Mutating a minibinder against a bacterial mechanosensitive channel protein

The surface covered by the binder consisted of a helix, several neighbouring strands and adjoining loops on a bacterial protein of the mechanosensitive ion channel family. It mixed aromatic and aliphatic side chains with polar and charged ones.

Target sequence: MNPKYGHEVAQAMEDRTEQRDAVIRKAVEETLHPAKIREVRVRESEDHYGDPIYRVDIVLGRDDEKLDTQKAINLWDAVMESLEREGFEVRFPIFTFMTPSEAENEAA

Starting binder, 66 residues: MVEELRAIIKLIRAMEDVEDQFEAFQYFVYYVRREASKGLTPEEFEEIMDELKEVFDEIMEKKRSQ

Here is the predicted structure of the unmutated complex.
Amino acid sequence: MNPKYGHEVAQAMEDRTEQRDAVIRKAVEETLHPAKIREVRVRESEDHYGDPIYRVDIVLGRDDEKLDTQKAINLWDAVMESLEREGFEVRFPIFTFMTPSEAENEAA
Amino acid sequence: MVEELRAIIKLIRAMEDVEDQFEAFQYFVYYVRREASKGLTPEEFEEIMDELKEVFDEIMEKKRSQ
Repeated sequence: MNPKYGHEVAQAMEDRTEQRDAVIRKAVEETLHPAKIREVRVRESEDHYGDPIYRVDIVLGRDDEKLDTQKAINLWDAVMESLEREGFEVRFPIFTFMTPSEAENEAA
Repeated sequence: MVEELRAIIKLIRAMEDVEDQFEAFQYFVYYVRREASKGLTPEEFEEIMDELKEVFDEIMEKKRSQ
């Protein structure tokens, strides 16, 4: 068995995960426009019943960034529809909104 | 059906910890869109969604004040 082929498969899986995360980030950014989004972090997880979900951390651009909740109420559908349209596994997204300061503390 | 949904909204509004409150809120949005909507008229669904937007505003304001 040539280990080069194992490396290529591993790289392709990382690329697909990065593409999935980019789809989620774009859906979040478009839905929340014009709010500034510094970072979107995606983790696979499970809910209380063991069903798969995405945990999505949204780091806002400023500690006082104002979120338009009339727009934000659409986040769940926007993310799920974008994942379906782009051919990724659709799971319910659970969001956490974080200020830049909160995100820095978590990393510490 | 609408009254039962509003009772759950009251429970979410009464939660003290804002992070737990927001997580419960998100699961409830999922439940409303996926399951409860099947038993609601479009008018009832819109009324519940409008109330959910109000709760969302309250949760975000509570988070900023902490």

The binder's second helix lay against target Ile73, Trp76 and the stretch from Phe92 to Phe97, and formed salt bridges to target Arg55 and Asp77. Its third helix covered target Leu67, Thr69, Ala72 and Ile73 and also reached Trp76 and Phe97. Every structure and outcome here came from computational prediction, and none from an assay. Each design was made from the template, meaning the best binder so far, and compared with it. Mutations always refer to the binder.

Design 1. According to the structural model, mutating Arg33 to Tyr decreased binding to the target. Arg33, in the second helix, had rested against target Asp77 and formed a salt bridge with it, whereas tyrosine only grazed Asp77 and Ile73. A neutral ring cannot replace a charge pair, which probably explained the loss.

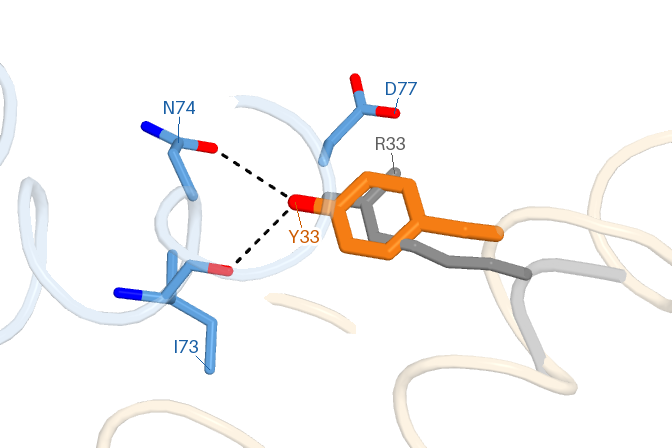
Arg33 to Tyr near target Ile73, Asn74 and Asp77, with the old side chain gray, the new one orange and target residues blue. Here and below, any dashes link polar atoms that lie close in one sampled model; the description keeps to bonds found in a majority of the models.

Design 2. Introducing Phe25 to Arg into the binder sharply lowered its predicted affinity. Phe25, also in the second helix, had lain against target Ile73. With arginine the model could not place the binder reliably, so no new contacts could be read. A flexible, charged side chain was presumably a poor substitute for a ring on this nonpolar surface.

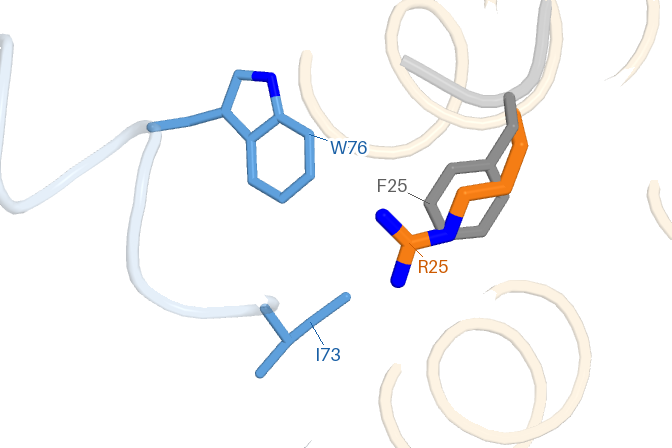
Phe25 to Arg, laid onto the template's pose, with target Ile73 and Trp76.

Design 3. The predicted outcome of Lys53 to Phe with Asp57 to Asn, both in the third helix, was a loss of binding. Phenylalanine kept the lysine's contact with target Ile73 and added Gln70. Asparagine still touched target Thr69 but lacked the aspartate's hydrogen bond to it. That missing bond was a plausible cause, although neither mutation was tested alone.

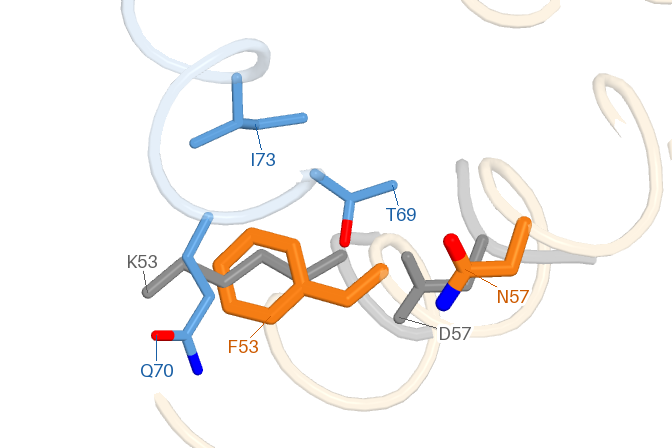
Lys53 to Phe and Asp57 to Asn, with target Thr69, Gln70 and Ile73.

Design 4. Introduced into the template, Phe56 to Tyr and Arg64 to Gln produced a large loss in predicted binding. Phe56 had reached from the third helix to target Thr69, Ala72, Ile73, Trp76 and Phe97, and tyrosine retained only Thr69 and Ala72. Glutamine gave up the arginine's faint contact with the target segment from Asp63 to Lys66. Binder Lys53 gained contact with target Thr69 and a hydrogen bond to Gln70. The added hydroxyl may have suited the largely nonpolar site poorly, but the paired mutation left this uncertain.

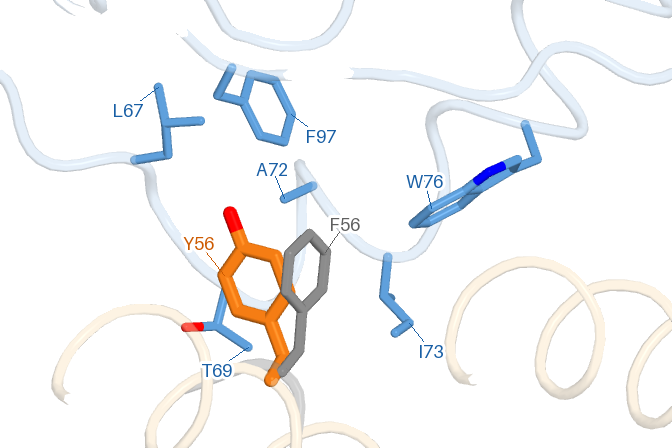
Phe56 to Tyr, with target Leu67, Thr69, Ala72, Ile73, Trp76 and Phe97.

Design 5. The binder was modified through Phe56 to Asp, and its predicted affinity fell steeply. Aspartate merely brushed target Gln70 and Ile73, and the binder shifted. Its Phe25 left target Ile73, its Tyr27 and Tyr30 met target Ile53, and Tyr27 hydrogen-bonded to target Arg55. Burying a carboxylate is costly, and this short side chain probably could not fill the ring's place.

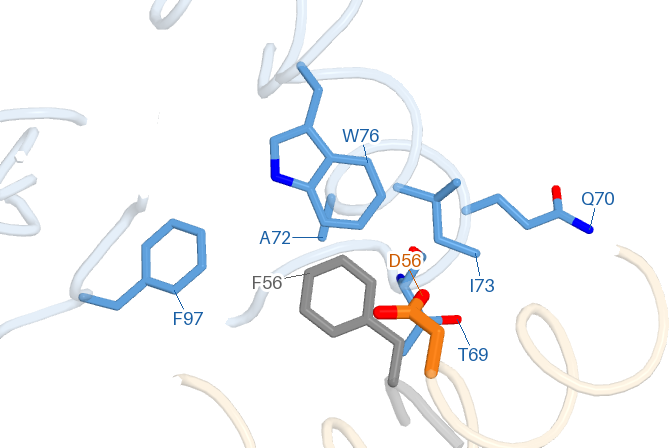
Phe56 to Asp, with target Thr69, Gln70, Ala72, Ile73, Trp76 and Phe97.

Design 6. In the model, Phe22 to Tyr together with Arg64 to Leu greatly decreased binding. In the second helix, Phe22 had lain against target Phe97, while tyrosine instead hydrogen-bonded to the backbone of target Phe95. Leucine made no lasting contact. Binder Tyr27 gained a hydrogen bond to target Asp47, and binder Met49 reached Ile73. However, binder Glu23 lost its salt bridge to Arg55, Gln26 its packing on Phe95, and Phe56 its packing on Phe97. The new bonds apparently did not repay these losses, though the mutations' effects could not be separated.

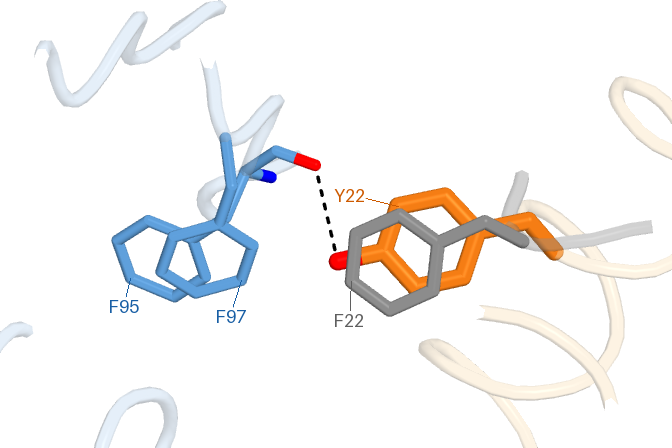
Phe22 to Tyr, with target Phe95 and Phe97.

Design 7. Introducing Arg34 to His and Ser65 to Ala raised the binder's predicted affinity. Neither original residue had made lasting contact, and neither did the alanine. Histidine, in the second helix, formed a hydrogen bond to target Asp77, whose carboxylate is a good acceptor. This bond was the likelier source of the gain, but it was not isolated. Both mutations were carried into the new template.

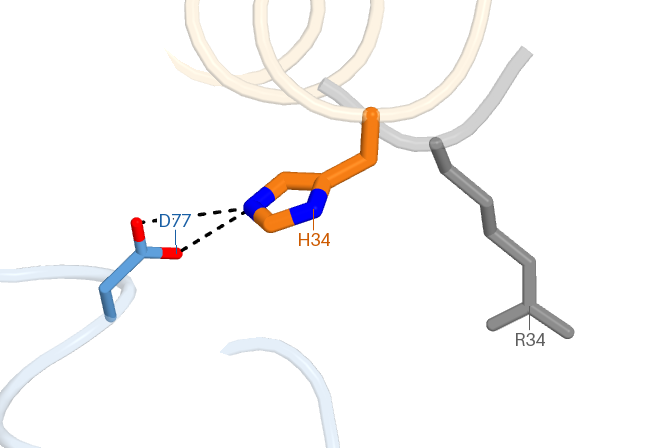
Arg34 to His, with target Asp77.

Design 8. For Phe25 to Glu with Gln26 to Val, the computed outcome was a large loss of binding. The variant had no reliable pose. In the template, Phe25 had covered target Ile73, while Gln26 had nestled among target Trp76, Phe92, Ile94 and Phe95, hydrogen-bonding to Trp76 and the Phe95 backbone. Valine's side chain cannot form such bonds, and glutamate brings charge to a nonpolar contact, so either mutation could have been responsible.

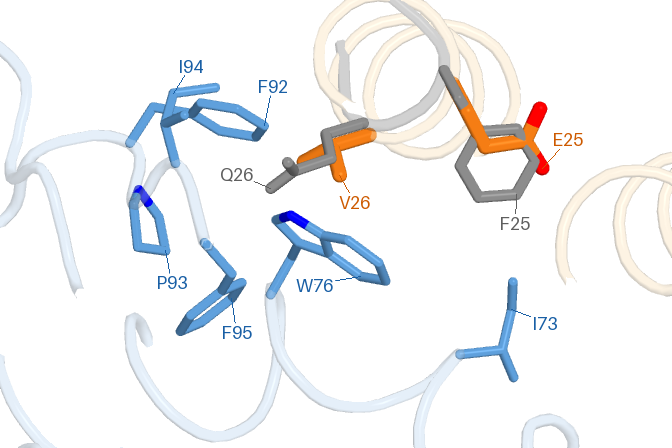
Gln26 to Val and Phe25 to Glu, laid onto the template's pose, with target Ile73, Trp76, Phe92, Pro93, Ile94 and Phe95.

Design 9. Placed in the template, Phe56 to Ser produced a severe loss in predicted binding. The ring had contacted target Thr69, Ala72, Ile73 and Trp76, and with serine no dependable pose emerged. Since serine is small and uncharged, the result suggested that removing nonpolar bulk here was damaging even without adding a charge.

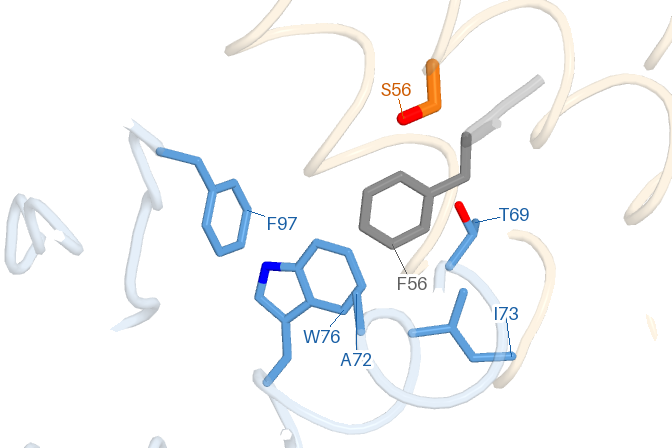
Phe56 to Ser, with target Thr69, Ala72, Ile73, Trp76 and Phe97.

Design 10. With Tyr30 to Val and Lys63 to Tyr, the binder's predicted affinity fell sharply. Tyr30, in the second helix, had spanned target Met80 and Phe92, but valine reached only Phe92. Position 63 only skimmed target Phe97 with either residue. The binder shifted, so that its Phe25 and Val29 left target Ile73 and its Tyr27 left Phe92. Binder Phe22 gained target Trp76 and Phe95, while binder Glu19 approached the like charge of target Glu102. The shorter residue at position 30 may have unseated the helix, although it was not tested alone.

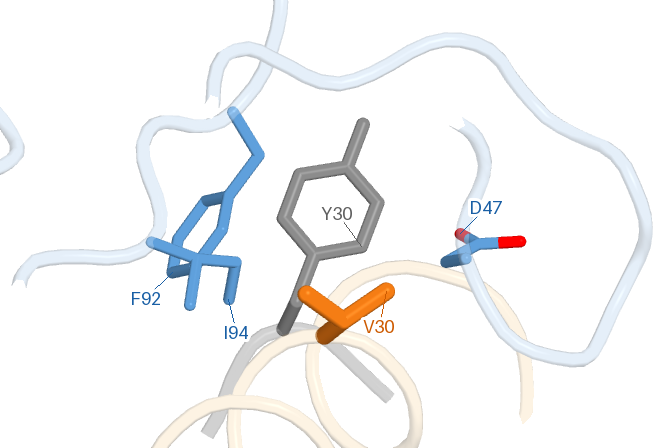
Tyr30 to Val, with the template laid onto the new pose, and target Asp47, Phe92 and Ile94.

Design 11. According to the model, Met60 to Leu increased binding. In the current template this third-helix methionine had touched target Phe97, whereas leucine settled against target Leu67. Binder Arg33 also gained a hydrogen bond to the backbone of target Ile73. The branched, less flexible side chain may have seated the helix better. Leu60 was carried forward.

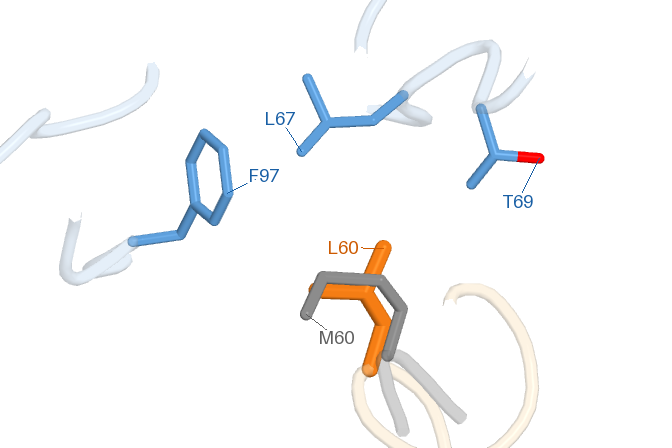
Met60 to Leu, with target Leu67, Thr69 and Phe97.

Design 12. Introducing Lys53 to Val raised the predicted affinity. Valine kept the lysine's contacts with target Gln70 and Ile73 and added Thr69. A compact nonpolar residue probably fitted closely against this part of the target helix. The bulkier phenylalanine in design 3 had not reached Thr69, though a second mutation clouded that comparison. Val53 joined the template.

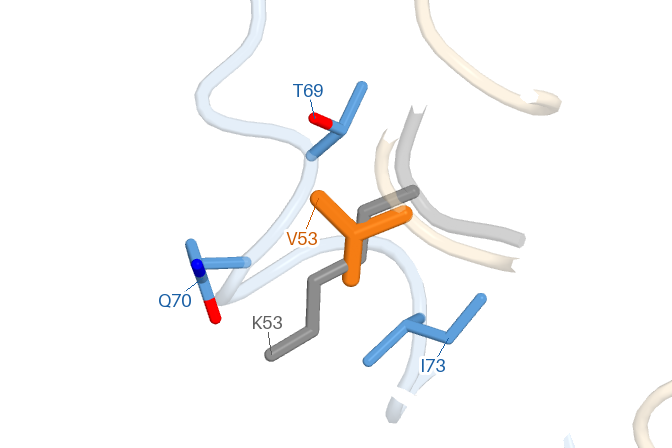
Lys53 to Val, with target Thr69, Gln70 and Ile73.

Design 13. The predicted outcome of Glu51 to Asp with Phe56 to Met was essentially no change in binding. Position 51, in the third helix, made no lasting contact before or after. Methionine preserved the ring's contacts with target Thr69, Ala72, Ile73, Trp76 and Phe97, although binder Leu60 lost touch with Leu67. A long nonpolar side chain seemed able to stand in for the ring. The template was retained.

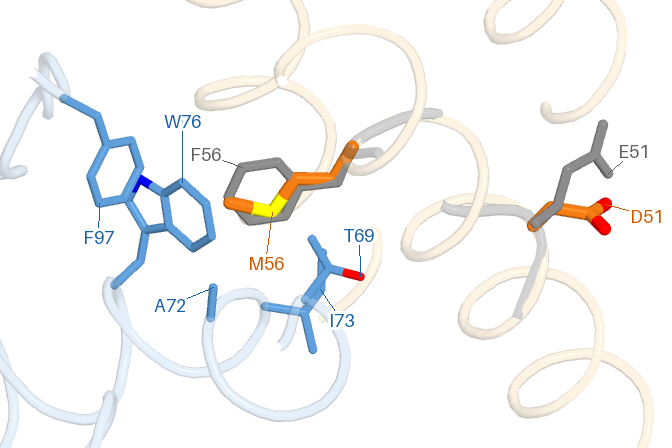
Phe56 to Met and Glu51 to Asp, with target Thr69, Ala72, Ile73, Trp76 and Phe97.

Design 14. Introduced into the template, Phe25 to Leu produced a large loss in predicted binding. Phenylalanine had touched target Ile73, but leucine held no steady contact with the target. Taken with the arginine and glutamate variants, this suggested a need for the ring's size or shape as well as its nonpolar character. The lost contact alone did not explain so large an effect.

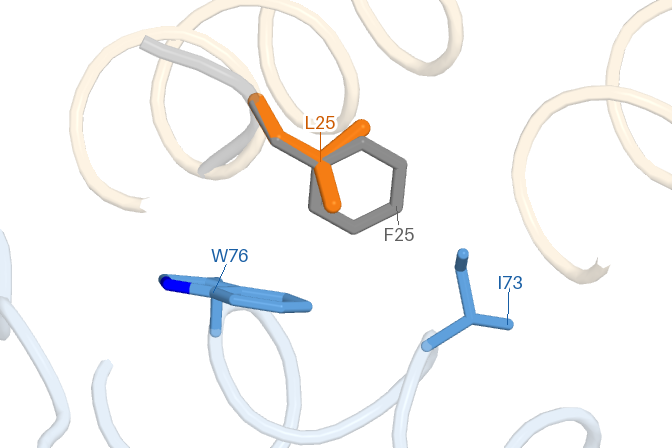
Phe25 to Leu, with target Ile73 and Trp76.

Design 15. The binder was modified through Phe56 to Met alone, and its predicted affinity held about steady. As in design 13, methionine met the same target residues as phenylalanine, and binder Leu60 left target Leu67. Given the results with tyrosine, aspartate and serine, the site appeared to favor nonpolar bulk, aromatic or otherwise. The template kept Phe56.

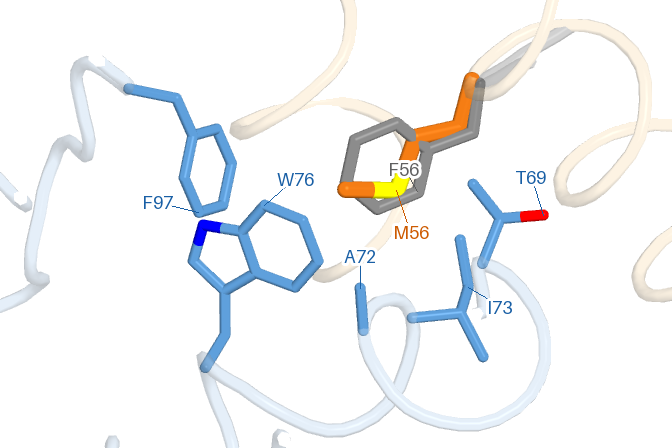
Phe56 to Met, with target Thr69, Ala72, Ile73, Trp76 and Phe97.

Design 16. According to the model, Lys63 to Glu left binding largely unaffected. The lysine, near the end of the third helix, had only grazed target Phe97, and glutamate made no lasting contact. Reversing the charge probably mattered little at this fringe of the interface. The template was unchanged.

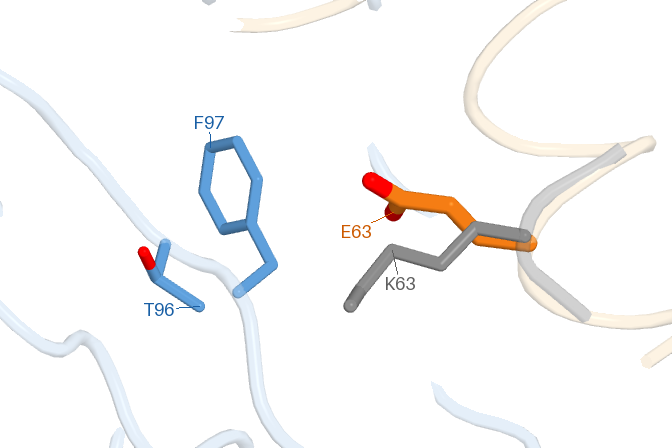
Lys63 to Glu, with target Thr96 and Phe97.

The best binder overall was design 12, which carried Arg34 to His, Lys53 to Val, Met60 to Leu and Ser65 to Ala. It was predicted to bind far better than the starting binder, with a confidently modelled interface.

Final binder: MVEELRAIIKLIRAMEDVEDQFEAFQYFVYYVRHEASKGLTPEEFEEIMDELVEVFDEILEKKRAQ

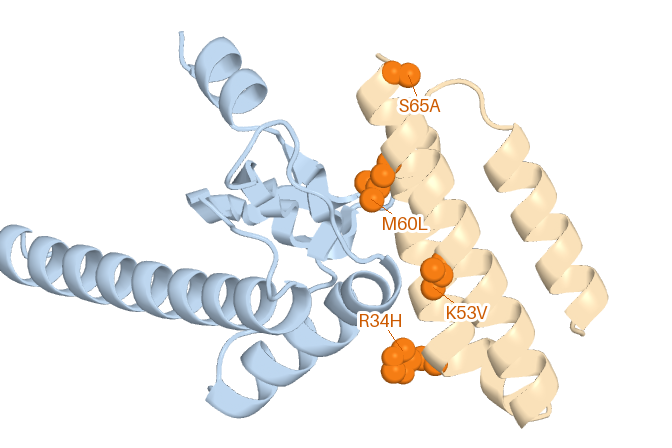
The final complex, with the target pale blue, the binder pale orange and side chains that differ from the start as orange spheres.

The predictions favored a binder that covered target Ile73, Trp76 and their neighbours with well-fitted nonpolar side chains. That meant phenylalanine at position 25, phenylalanine or methionine at 56, compact valine at 53 and leucine at 60, beside target Leu67. Binder Phe22 against target Phe97, and Tyr30 against target Met80 and Phe92, extended this cover, though each was mutated only in a pair.

Among polar contacts, the predictions favored Arg33, and probably His34, as partners for target Asp77. With less direct evidence, they also supported keeping binder Gln26 bonded to Trp76 and the Phe95 backbone, Asp57 bonded to Thr69, and Glu23 paired with Arg55. Binder positions 51 and 63 tolerated the acidic replacements tried. The changes to avoid, on these predictions, were charged or smaller residues at 25, small or polar residues at 56, and loss of the salt bridge at 33.